Mutating a minibinder against molybdopterin-guanine dinucleotide biosynthesis protein B

The target is molybdopterin-guanine dinucleotide biosynthesis protein B from Bacillaceae.

Target sequence: MVKPLLFQVAGYQNSGKTTLSLTMIQQMTAAGLKVATIKHHGHGGRPEVVESKDSGKHVMAGAAVSLVEGGGRLIIQAESGSWSLPEEIDLLSFFNPDVILIEGHKHESYPKAVILRDKNDIELLGKLENIQVVLCRDPELVNMLKDTAVPVLNMEHGADWITTHLINKL

Starting binder: SRALEREQEFLRGQAQLHRAAVIIQGELVAEAIGNGESKESVQEKRDILEEYKANYKKAQQAVADVEAEIAQ

Every structure and change in binding here is a computed prediction, unconfirmed by measurement.

1. What does I24M/E69L do to binding? It improves predicted binding, and the pair enters the working design. On the binder's first helix, Ile24 rests against target Lys119, Ile122 and Met144, whereas Met24 meets Ile122 and Glu123. Position 69, on the second helix, makes no lasting contact either way. Binder Phe10 gains contact with target Gln132 and binder Tyr52 a hydrogen bond to target Glu123, while binder Glu31 loses its salt bridge to target Lys119. Neither mutation can be credited alone.

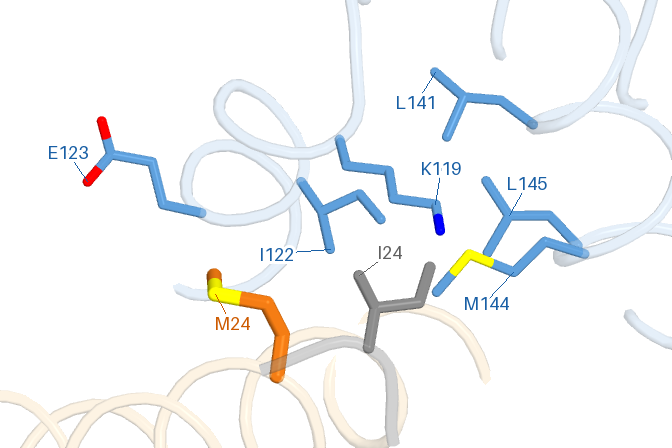
I24M, with the old side chain in gray, the new in orange, and target residues including Lys119, Ile122, Glu123 and Met144 in blue. Dashes in these pictures mark polar contacts in a single prediction; the text counts only contacts that most of the models share.

2. Would M24E/N55S make the binder hold on more firmly? No, far less firmly, by prediction. No reliable bound arrangement emerges. A charge beside target Ile122 and Glu123 may be costly, as may disturbing the hydrogen bond from Asn55, on the binder's second helix, to the backbone of target Gly126.

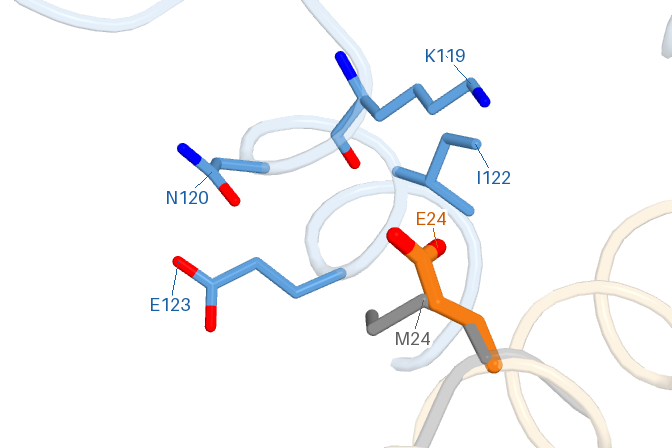
M24E overlaid on the working design's pose, with target Lys119, Asn120, Ile122 and Glu123.

3. Is the F10M variant a tighter or a looser binder than the working design? Looser, as modelled. Binder Phe10 lies against target Asn130 and Gln132, while methionine only grazes Ile131 and Gln132. The broad ring probably covers this patch better than a flexible chain.

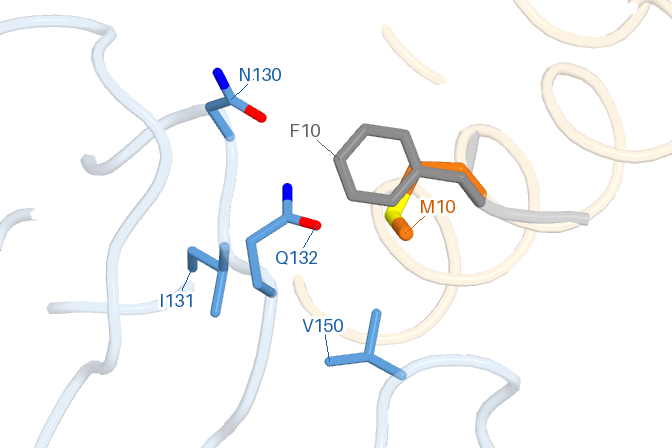
F10M beside target Asn130, Ile131, Gln132 and Val150.

4. Would E7R hurt the binder's grip? No, predicted binding holds steady. Neither side chain at this first-helix position keeps contact with the target, which may be why reversing the charge matters so little. The working design retains Glu7.

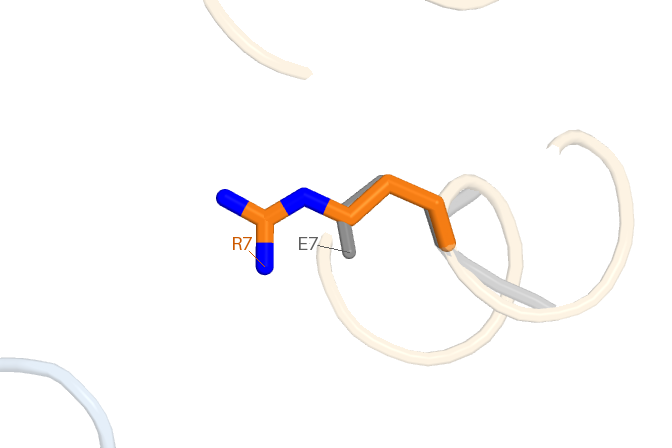
E7R, with no target residue near enough to be drawn.

5. Is G13K/N55D better, worse or the same for binding? Far worse, in the prediction, with no dependable placement on the target. Binder Gly13 skims target Ala149 and Val150, where lysine might crowd. Aspartate, unlike binder Asn55, cannot donate a side-chain hydrogen bond to the backbone of target Gly126. Both rounds that alter Asn55 fare badly, but each includes another mutation.

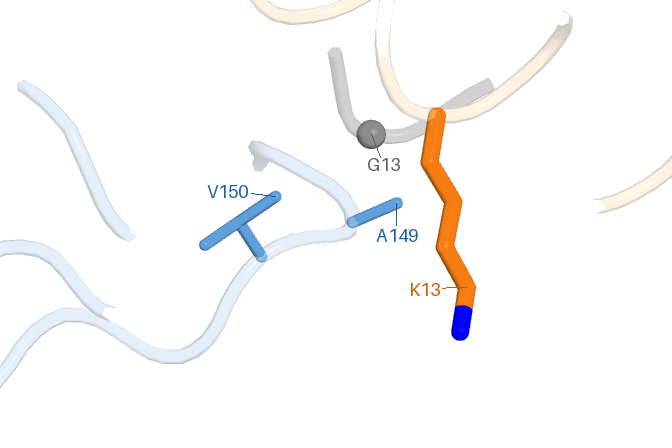
G13K beside target Ala149 and Val150.

6. How does L17R/M24Q affect binding? Predicted binding suffers greatly, and the bound arrangement becomes uncertain. Leu17, on the binder's first helix, nestles among target Leu125, Ile131, Val134, Thr148 and Val150. This largely nonpolar patch seems a poor home for arginine's charge, although a polar glutamine beside target Ile122 may contribute too.

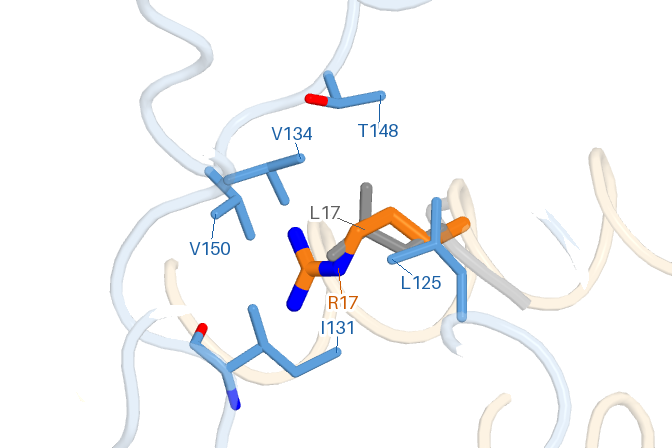
L17R overlaid on the working design's pose, with target Leu125, Ile131, Val134, Thr148 and Val150.

7. With H18R, would the binder hold the target more firmly? Yes, it is predicted to, and Arg18 joins the working design. Binder His18 hydrogen-bonds to the backbone of target Leu125, Gly126 and Leu128. Arginine keeps the bonds to Leu125 and Leu128, still leans on Gly126, and adds contact with target Lys127. Its reach and positive charge plausibly suit the backbone carbonyls where this target helix ends.

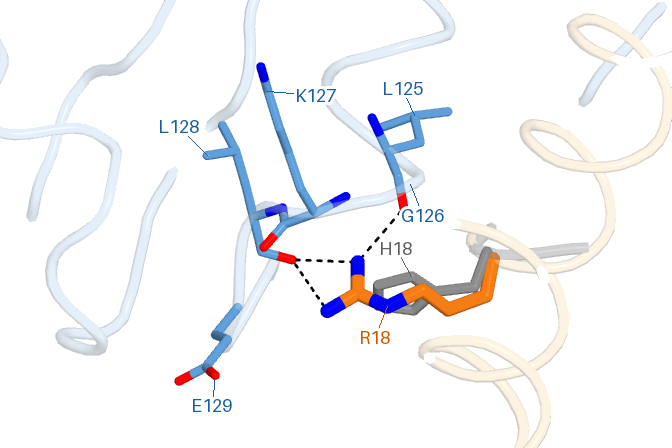
H18R beside the target stretch from Leu125 to Glu129.

8. Does R18E give a tighter or a looser binder? A far looser one, by computation, with no convincing bound position. Glutamate cannot donate the hydrogen bonds that binder Arg18 offers the backbone of target Leu125 and Leu128, and nearby target Glu129 may repel it.

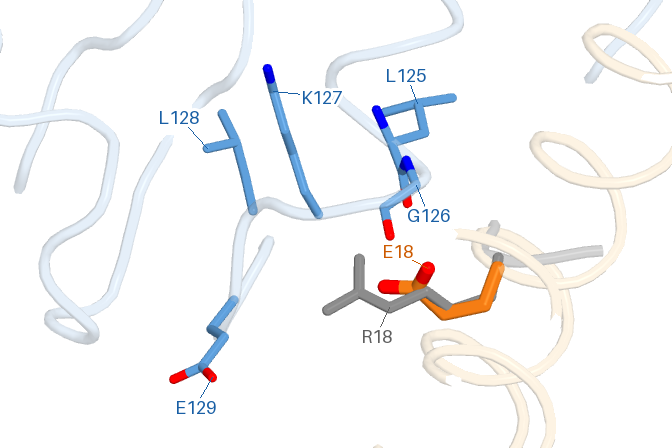
R18E overlaid on the working design's pose, with target Leu125 through Glu129.

9. Would F10L weaken the grip? Yes, weaker binding is expected. Binder Phe10 rests on target Asn130, whereas leucine merely brushes target Gln132. Since methionine also falls short, the position appears to need the ring's size or flatness as well as nonpolar character.

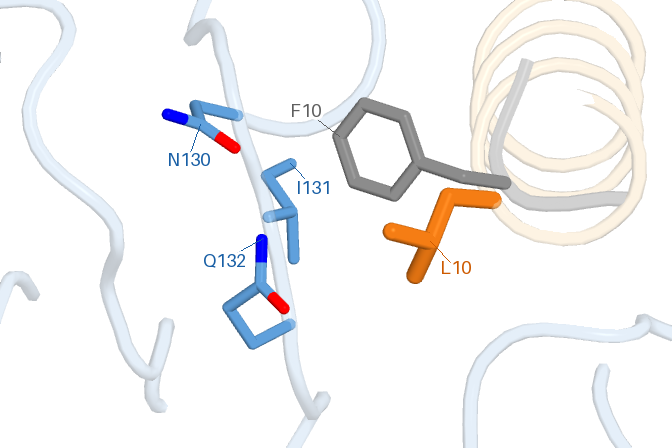
F10L beside target Asn130, Ile131 and Gln132.

10. Is M24I/Y52L better than the working design, worse or the same? Far better for predicted binding, and both mutations are carried forward. Binder Met24 now contacts only target Ile122, and the restored isoleucine adds Lys119 and Met144. On the binder's second helix, Leu52 gives up tyrosine's hydrogen bond to the backbone of target Glu123, but stays against Glu123 and Gly126 and reaches Lys127. Binder Arg18 leaves that lysine and gains a bond to the Gly126 backbone, while binder Gln14 and Leu28 settle against target Asn130 and Lys119, respectively. The helices may be seating more snugly, though each mutation's share is unknown.

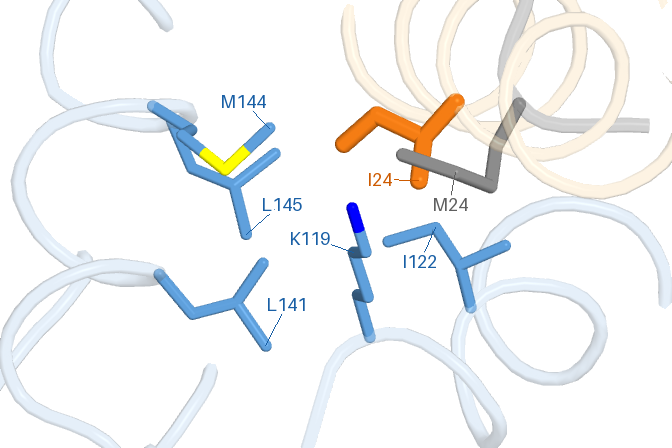
M24I beside target Lys119, Ile122, Leu141, Met144 and Leu145.

11. What is the effect of G13K/Q14F? Unfavourable, as predicted binding drops. Binder Gln14 hydrogen-bonds to the backbone of target Asn130 and Ile131, while phenylalanine cannot and lies against target Glu129. Binder Lys13 makes fuller contact with target Ala149 than glycine does, but binder Gln16 and Ile24 lose their packing against target Thr148 and Lys119, respectively. The missing hydrogen bonds are a plausible cause, though this round does not isolate them.

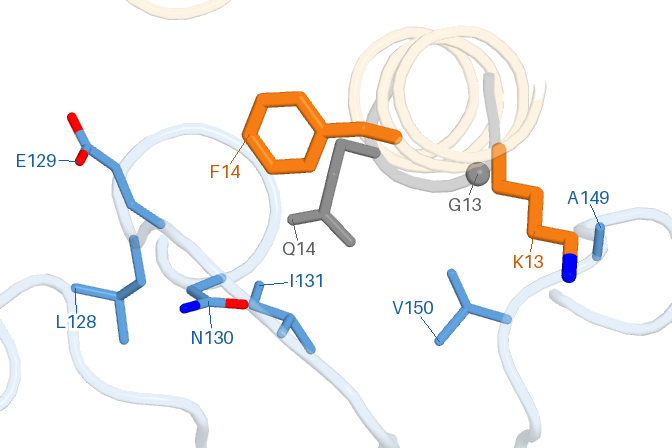
G13K/Q14F beside target Leu128 through Ile131, Ala149 and Val150.

12. Would G13A give a firmer hold? No, the modelled hold is about as firm as before, and binder Gly13 stays. Alanine, like glycine, only skims target Ala149 and Val150, so the extra methyl group seems to fit without adding much.

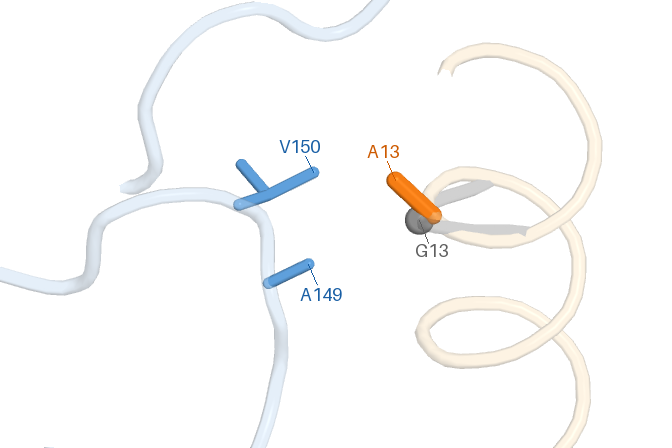
G13A beside target Ala149 and Val150.

13. Is the Q25F variant tighter or looser? Neither, as predicted affinity roughly matches the working design, which keeps Gln25. That first-helix glutamine grazes target Ile122, while phenylalanine covers Ile122 and Glu123. However, binder Ile24 and Glu51 lose packing against target Lys119 and Lys127, respectively, perhaps cancelling the gain.

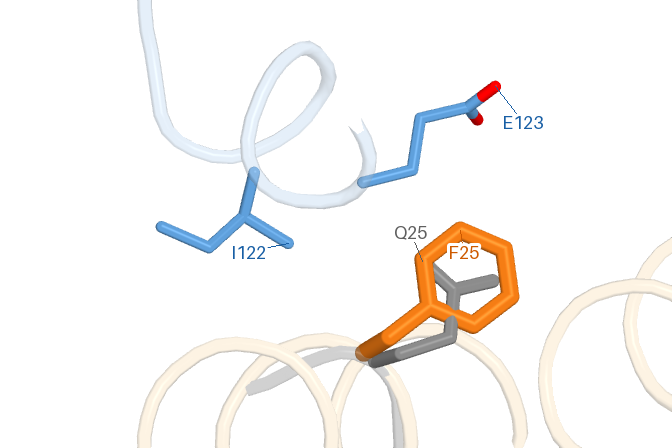
Q25F beside target Ile122 and Glu123.

14. Would L17A/L52K hurt binding? Yes, severely, according to the prediction, which finds no trustworthy bound arrangement. Shrinking binder Leu17 probably leaves a gap against target Leu125, Ile131, Val134 and Val150, while binder Lys52 would bring a like charge near target Lys127. Either or both could be responsible.

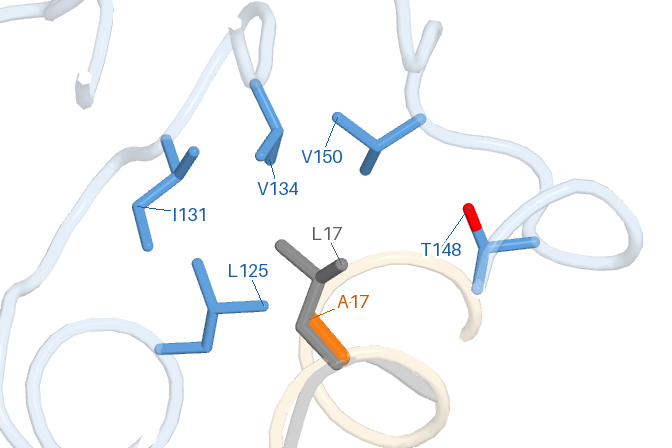
L17A overlaid on the working design's pose, with target Leu125, Ile131, Val134, Thr148 and Val150.

15. Does E31M/I48T leave binding better, worse or the same? About the same, as computed, and the pair is not adopted. Methionine forfeits binder Glu31's salt bridge to target Lys119, while Thr48, on the binder's second helix, contacts target Glu123 as isoleucine does. The salt bridge looks dispensable, consistent with round 1.

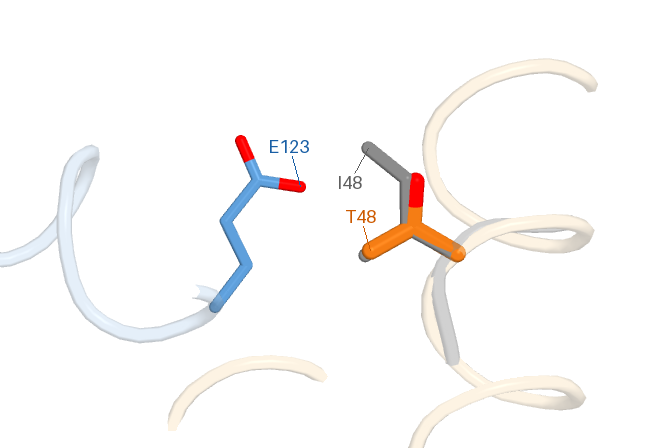
I48T beside target Glu123.

16. How does binding respond to Q14M/L28Y? It is predicted to fall sharply. Binder Met14 touches target Glu129 and Ile131 but lacks glutamine's bonds to the backbone of Asn130 and Ile131. Binder Tyr28 trades leucine's contact with target Lys119 for a hydrogen bond to Asn120, and binder Arg18 gains a salt bridge to target Glu129. These gains apparently cannot cover the losses. As in round 11, suspicion falls on removing Gln14, without proof.

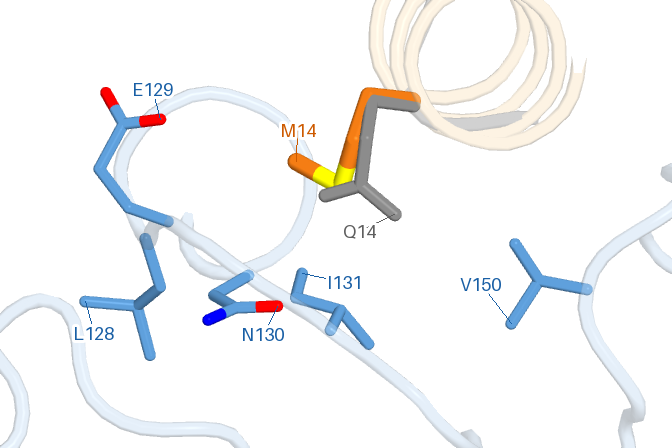
Q14M beside target Leu128 through Ile131 and Val150.

17. Would the binder hold on more firmly with G13A/R18L? No, less firmly, in the model. Binder Leu18 only brushes target Leu125 and Gly126, losing arginine's backbone bonds to them and to Leu128. Binder Gln14 also lets go of target Asn130, though some packing is gained, including binder Ala13 against target Ala149. Because G13A alone is neutral, R18L is the likely cause.

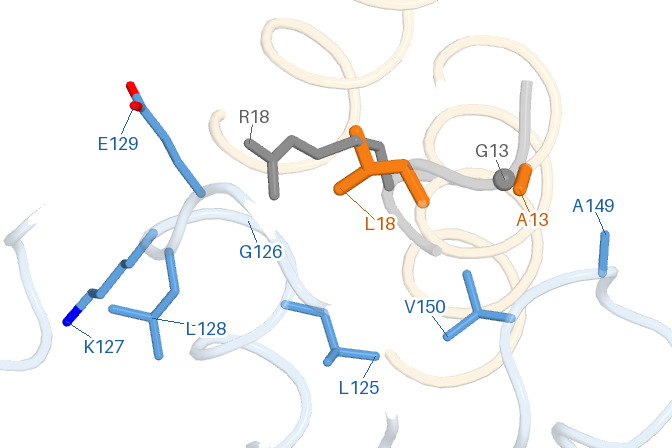
G13A/R18L beside target Leu125 through Glu129, Ala149 and Val150.

The best design is the working design from round 10, predicted to bind far better than the start. It carries H18R/Y52L/E69L, with position 24 back at isoleucine.

Final binder: SRALEREQEFLRGQAQLRRAAVIIQGELVAEAIGNGESKESVQEKRDILEELKANYKKAQQAVADVEALIAQ

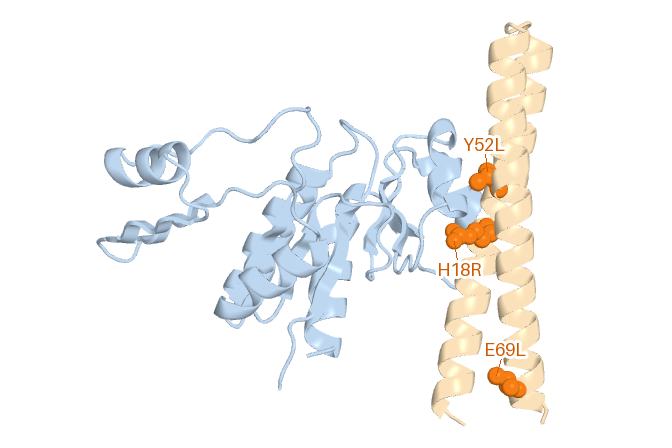
The final complex, with the target pale blue, the binder pale orange and side chains that differ from the start as orange spheres.

So what does this target want from a binder? The predictions favor hydrogen-bond donors facing its backbone between Leu125 and Ile131. Arginine at binder position 18 has the clearest support, while the case for binder Gln14 and Asn55 rests on paired mutations. They also favor well-fitted nonpolar side chains on the binder: phenylalanine at 10 and, again judging from pairs, leucine at 17 in the hydrophobic patch and isoleucine at 24 together with leucine at 52.

The predictions argue against an acidic or nonpolar residue at binder position 18, against removing the ring at 10 and, less directly, against nonpolar replacements at 14 or a charged or tiny residue at 17. An extra contact or salt bridge offers no assurance of better predicted binding, especially when hydrogen bonds to the target's backbone are lost along the way.